The starting design is a nanobody that rests mainly on a helical patch of its target, a putative restriction endonuclease domain-containing protein from Cyanobacteriota.

Target: MSVTVPIQAIELTPGSQIIIPNLSWQEFEQILIDLGEKSSSRITYYRGTLEIMSPLALHERPHRIIADIVKVILDIQGRDWEDFGSTTLKRPEIAGIEPDTCFYIQNADKVKGCTNLDLKQYPPPDLAIEADVTSKTTLDAYEAMGVPEVWIYRSKQLKIYLLSNQGYVEIANSPIFPGLPLTELIPQLVQKAIDEGTSRMLRDLRNQFPQL

Starting nanobody: QVQLQESGGGTVQPGGSLKLSCSAAPELYRRLAEIGWFRQAPGQEREFVAGIEVRDGRTYYADSVKGRFTISRDNAMNAVYLQMNSVKAEDTAVYYCAAALVPFSSHRESKYIYWGQGTQVTVSS

Structure prediction before any mutation:
Amino acid sequence: MSVTVPIQAIELTPGSQIIIPNLSWQEFEQILIDLGEKSSSRITYYRGTLEIMSPLALHERPHRIIADIVKVILDIQGRDWEDFGSTTLKRPEIAGIEPDTCFYIQNADKVKGCTNLDLKQYPPPDLAIEADVTSKTTLDAYEAMGVPEVWIYRSKQLKIYLLSNQGYVEIANSPIFPGLPLTELIPQLVQKAIDEGTSRMLRDLRNQFPQL
Amino acid sequence: QVQLQESGGGTVQPGGSLKLSCSAAPELYRRLAEIGWFRQAPGQEREFVAGIEVRDGRTYYADSVKGRFTISRDNAMNAVYLQMNSVKAEDTAVYYCAAALVPFSSHRESKYIYWGQGTQVTVSS
Repeated sequence: MSVTVPIQAIELTPGSQIIIPNLSWQEFEQILIDLGEKSSSRITYYRGTLEIMSPLALHERPHRIIADIVKVILDIQGRDWEDFGSTTLKRPEIAGIEPDTCFYIQNADKVKGCTNLDLKQYPPPDLAIEADVTSKTTLDAYEAMGVPEVWIYRSKQLKIYLLSNQGYVEIANSPIFPGLPLTELIPQLVQKAIDEGTSRMLRDLRNQFPQL
Repeated sequence: QVQLQESGGGTVQPGGSLKLSCSAAPELYRRLAEIGWFRQAPGQEREFVAGIEVRDGRTYYADSVKGRFTISRDNAMNAVYLQMNSVKAEDTAVYYCAAALVPFSSHRESKYIYWGQGTQVTVSS
């Protein structure tokens, strides 16, 4: 005998997650509808496995700060970008993921006017950023989307992953930002923002950037 | 990997003087916001001694060394110096050069990502 509860009746403590195996794509989509637009949970689906994670407040600040750093660097460099935030990325029947944030940079022009992000009509984001817990399911979902570059910020370290023919490979230097020592720089900037303020950090970044 | 190179350590009598040097490859040096010195005596935690901002030359000193130690830089030589005067027994420690890519308001060791191997300074009579 089984018991059925609505997904909205489940309360995840911050930092916890649920893994639901053997879930059809249609069941995943129904769960997305049932959670609604107001859910703070992060969702990843890959080939029947659903992961629902409740973020820690401690981990929300780093990805927001990193997104601000990305925007400021691109602005200094005179480059266009579109921040699509946590927009759900889907490959129907295969994968779905809500990034912490995601960016169009090389493809910024191709998403002008986009109101419904359909990966059959639009390229995937050029960059996805994850803070906190990242699973194999997360990277598998990004690979299914074809996101060329994924940043994972965890334990005050930044790791940069580039999509290759054999999946994601950790790299030292981002092709999006060639010549910048991001794996050393971003953790220091995040810590500076936490200790001294995000707006102060961003002003100091602008002042020092020509030397970087 | 050694990214900063210290030199100048040794034995000195109380009240004497010693000059420490820290250098970096030109490509690393030009990216640095701040270079400083930390020291660690046996059984003690590493503590900040002095720091200098590479671009504008602003200096910072721990209270224990103010008036006795002077930090300076030579951007043409990609180097920073610590002039230690009027040394005391309590200055005996391993001195580490350390550097940061961004400026910080505090000088805790966690803010510095590049470190030298350390050079021993011994103050003995």

All structures and effects described here come from computation, not from experiment. Residues are numbered sequentially along each chain, without an antibody numbering scheme.

The binder's CDR3 loop makes most of the contacts. Its L101, V102 and F104 lie against a surface formed by target E184, L185, Q188, L189 and K192. Binder S105 hydrogen-bonds to target E196, while binder R108 and K111 form salt bridges with target D195. Each variant is built on the parent sequence, meaning the best design so far.

What does R55G/F104Y do? Binder R55, in CDR2, hydrogen-bonds to the backbone of target N207, and binder F104 rests on target Q188 and K192. Predicted binding is weaker, and the model finds no reliable placement. Glycine cannot make a side-chain hydrogen bond, but the added tyrosine hydroxyl could also be responsible.

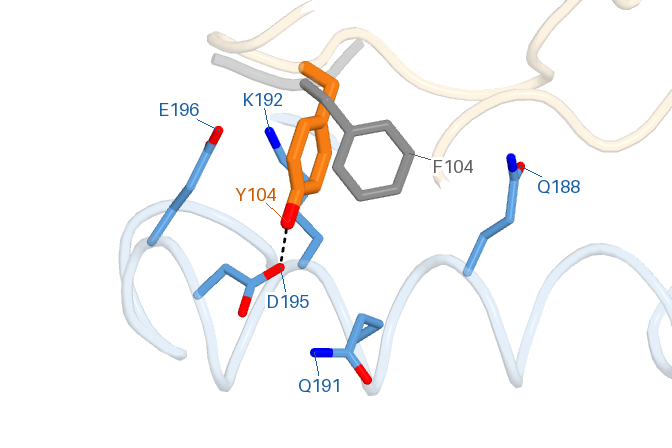
F104Y is shown with the old side chain in gray, the new one in orange, and target Q188, Q191, K192, D195 and E196 in blue. These views use one predicted model apiece and draw its polar contacts as dashes; the text goes by what most predictions agree on, which may be fewer bonds.

How does Y114H fare? This CDR3 tyrosine both leans on target E184 and hydrogen-bonds to it. The calculation disfavors the swap and leaves the binding position uncertain. The shorter histidine may reach the glutamate less well.

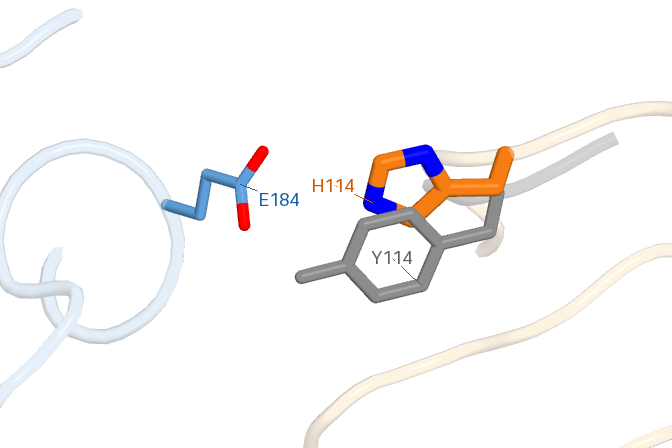
Y114H is shown beside target E184.

What about L32K, in CDR1, where the leucine only grazes target Q208? Predicted affinity is lower. No dependable structure emerges, and so small an original contact does not explain the loss.

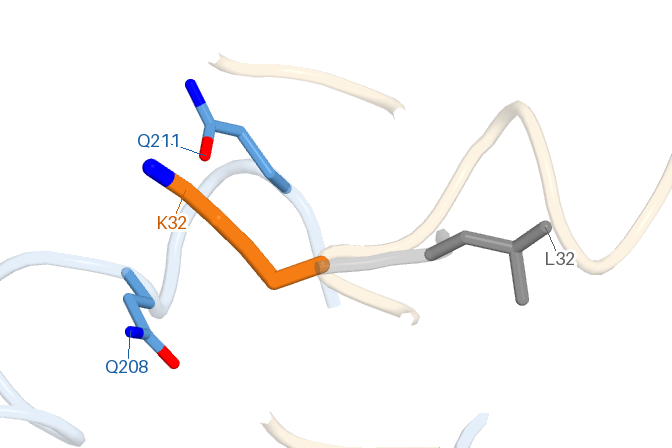
L32K is shown with target Q208 and Q211.

What happens with R31F/K111Y? Binder R31, in CDR1, hydrogen-bonds to target G179 and Q208. Binder K111 pairs with target D195 and bonds through its backbone to target Q188. Predicted binding is much stronger, and this becomes the parent sequence.

The new phenylalanine lies against target L180 and P181, a nonpolar stretch of loop that plausibly suits a ring better than a charge. The tyrosine hydrogen-bonds to target D195. The gain comes despite losing both salt bridges to that aspartate and the bond from binder Y114 to target E184, though neither swap can be credited alone.

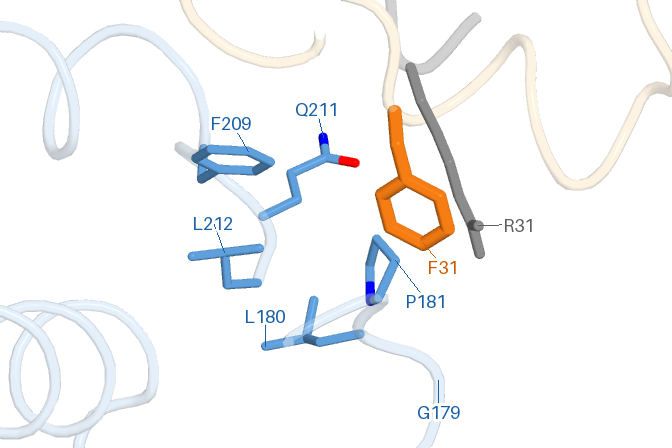
R31F is shown with target residues including G179, L180 and P181.

How does the interface take L101W/V102M? The leucine sits on target E184 and L185, with a backbone bond to Q208, and the valine nestles among target Q188, L189 and K192. By the model, this variant is far less likely to bind. The tryptophan meets target P181 and L185 without the backbone bond, the methionine extends to target D204, L205 and Q208, and binder F31 loses target P181. The larger side chains probably disturb a close fit.

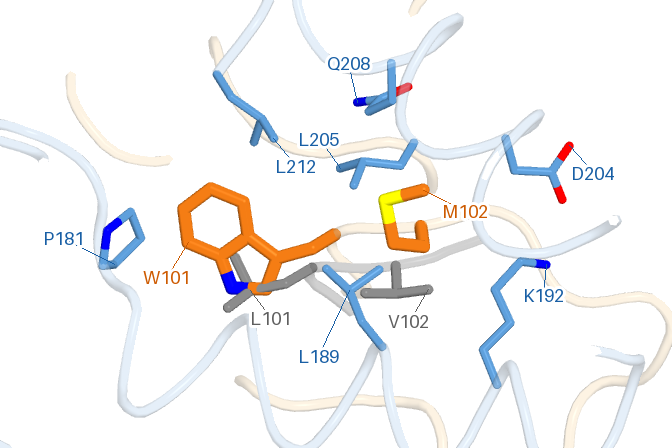
L101W/V102M is shown with target residues including P181, L189, K192, L205 and Q208.

What follows from V102Q/Y114N? The valine contacts target Q188, L189 and K192, while the tyrosine now only brushes target E184. Predicted affinity is much lower, with no trustworthy placement. A polar amide may be a poor partner for target L189, although the lost ring could matter too.

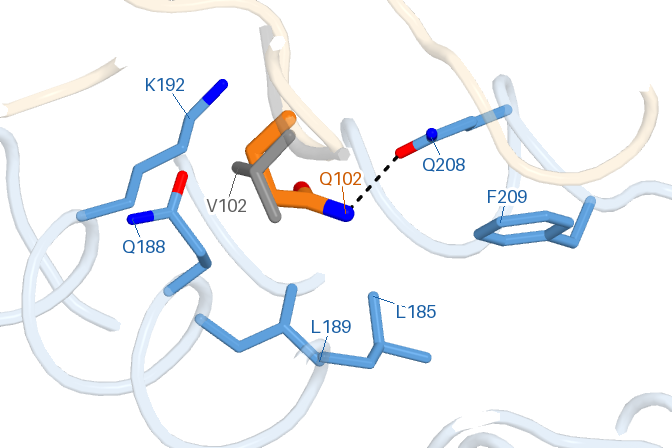
V102Q is shown with target residues including L185, Q188, L189 and K192.

Does S105T/Y111H change the picture? Both old residues hydrogen-bond to target acids, the serine to E196 and the tyrosine to D195. The pair is predicted to weaken binding. Threonine keeps the serine's bonds and adds packing, whereas histidine hardly reaches target Q188 and D195. That suggests, without proving, that the histidine carries the cost.

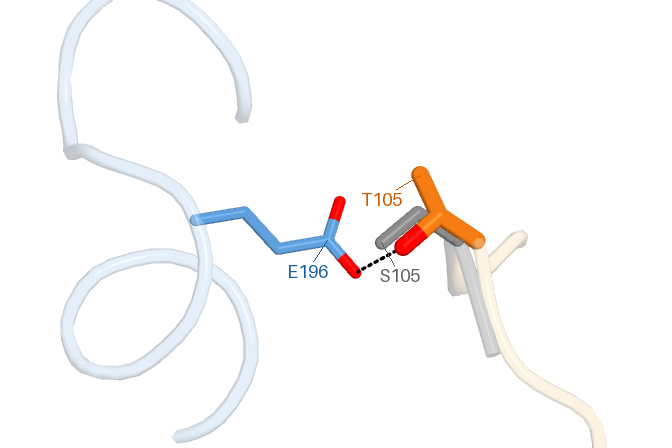
S105T is shown beside target E196.

What does A100S do, at a CDR3 position with no lasting target contact? The calculation favors it, and it joins the parent sequence. The serine hydrogen-bonds to target Q188, as the backbones of binder L101 and Y111 now do too. Binder Y111 also settles against target D195, though binder F31 loses target L180. One small hydroxyl appears to organize a network around the target's glutamine, whose amide can both donate and accept hydrogen bonds.

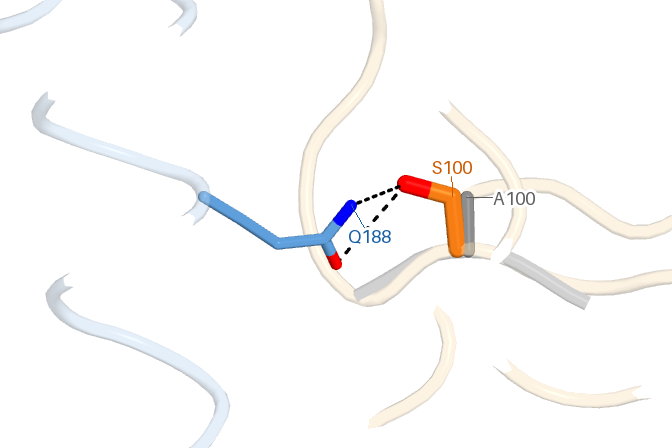
A100S is shown beside target Q188.

And R108S/I113V, also in CDR3? The arginine has no persistent partner in this parent sequence, and the isoleucine lies across target E184 and Q188. Binding is predicted to be weaker. The serine finds no partner either, the valine keeps only target Q188, and binder Y111 loses its packing against target D195. Binder F31 and L101 gain contacts with the target loop, but apparently too little to compensate.

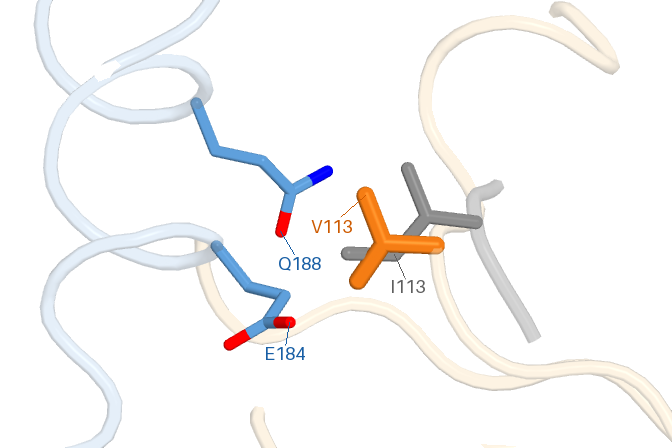
I113V is shown with target E184 and Q188.

How does L101V/Y114W compare? The leucine rests on target E184 and L185, and the tyrosine skims that same glutamate. This variant is strongly disfavored by the calculation. The valine keeps the backbone bonds to target Q188 and Q208 but shifts its packing to L185 and Q188, while the tryptophan covers target E184. These modest changes do not explain so large a drop.

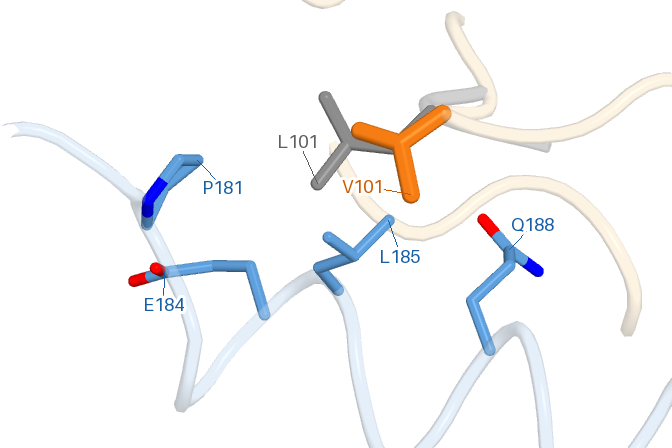
L101V is shown with target P181, E184, L185 and Q188.

What comes of V102S/Y111N? The valine sits among target Q188, L189 and K192, and the tyrosine engages target Q188, Q191 and D195. Predicted affinity is far lower. The nanobody docks differently, with the serine bonding to target N107 and the asparagine to target Q106 and N107. Two small polar side chains probably offer too little packing to hold the original site.

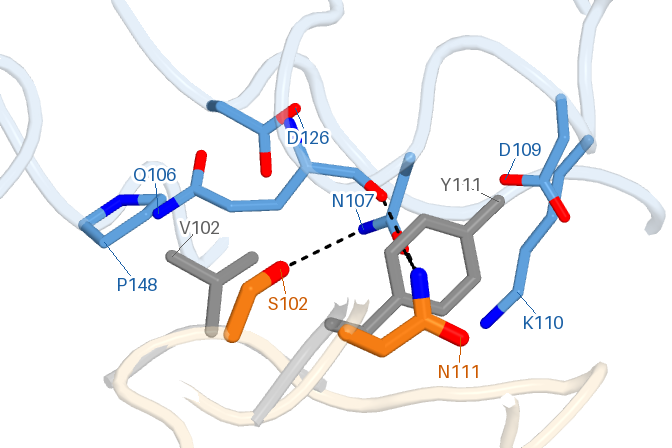
V102S/Y111N is shown with the old binder laid onto the new pose, near target residues including Q106 and N107.

What is the effect of P103Y/F104H? The proline touches target Q208 and bonds through its backbone to target K192, while the phenylalanine lies along target Q191 and K192. The swaps are predicted to weaken binding greatly. The tyrosine keeps only the backbone bond, the histidine makes little contact, and binder L101 and Y111 lose their backbone bonds to target Q188. Histidine may cover the lysine's carbon chain less well, or the bulky tyrosine may shift the loop.

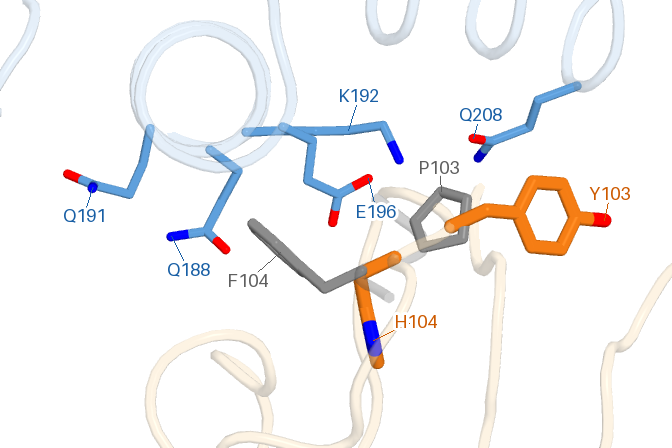
P103Y/F104H is shown with target Q188, Q191, K192, E196 and Q208.

Where does V102E/S105P lead? It replaces the valine against target Q188, L189 and K192 and the serine bonded to target E196. The model makes binding much less likely and settles on no clear arrangement. Burying a charge beside a leucine is probably costly, and proline has neither a hydroxyl nor a backbone NH to offer the target's glutamate.

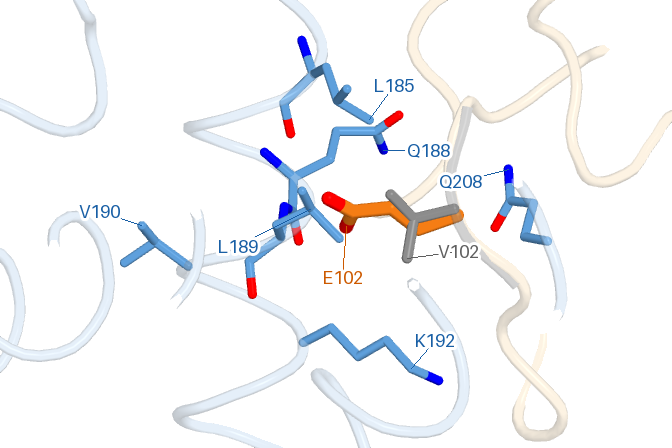
V102E is shown laid onto the earlier design's pose, with target residues including L185, Q188, L189 and K192.

What about A33Q/P103T? The alanine, in CDR1, scarcely reaches target Q208, while the proline rests on it and makes a backbone bond to target K192. Predicted affinity is higher, and both swaps enter the parent sequence. The glutamine takes over the packing on target Q208, and the threonine adds a side-chain hydrogen bond to target K192 alongside the backbone one. Binder F31 regains target L180, while binder L101 loses its bond to target Q208. Either new side chain, or both, could account for the gain.

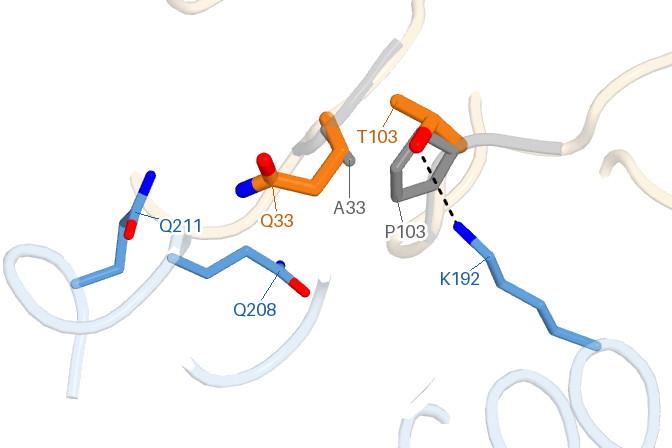
A33Q/P103T is shown with target K192, Q208 and Q211.

How does Q33A/Y111H turn out? The glutamine lies against target Q208, and the tyrosine rests on target Q191 while bonding to Q188 and D195. Predicted binding is weaker. The histidine keeps both hydrogen bonds, and binder L101 regains its bond to target Q208, but both swapped positions lose their packing. Hydrogen bonds alone seem not to replace that contact.

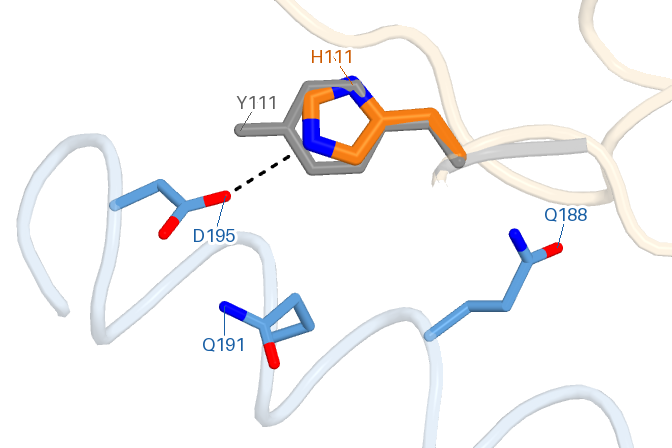
Y111H is shown with target Q188, Q191 and D195.

Which design comes out best? It carries R31F/A33Q/A100S/P103T/K111Y. Its predicted binding is much stronger than the starting design's, and its interface is modelled with confidence.

Final nanobody: QVQLQESGGGTVQPGGSLKLSCSAAPELYRFLQEIGWFRQAPGQEREFVAGIEVRDGRTYYADSVKGRFTISRDNAMNAVYLQMNSVKAEDTAVYYCAASLVTFSSHRESYYIYWGQGTQVTVSS

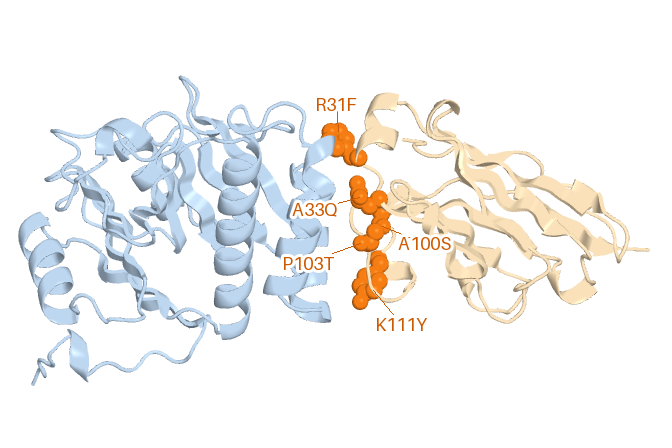
The whole final complex is shown with the target in pale blue, the binder in pale orange, and side chains that differ from the start as orange spheres.

So what does this target want from a binder? The predictions favor a closely fitted nonpolar core, with binder L101, V102 and F104 on the target helix from E184 to K192, flanked by binder I113 and Y114. Around it they favor small hydroxyl side chains: binder S100 for target Q188, T103 for target K192 and S105 for target E196. They also favor binder F31 on target L180 and P181, binder Y111 on target Q191 and D195, and binder Q33 on target Q208. Among the gains, only A100S is tested alone.

The predictions disfavor resizing binder L101, putting a longer, polar or charged residue at 102, and trading the binder's rings at 104, 111 or 114 for smaller polar groups, though most of that evidence comes from paired swaps. Lysine at binder position 32 is disfavored on its own. Overall, the model prefers snug packing edged with neutral hydrogen-bonding side chains.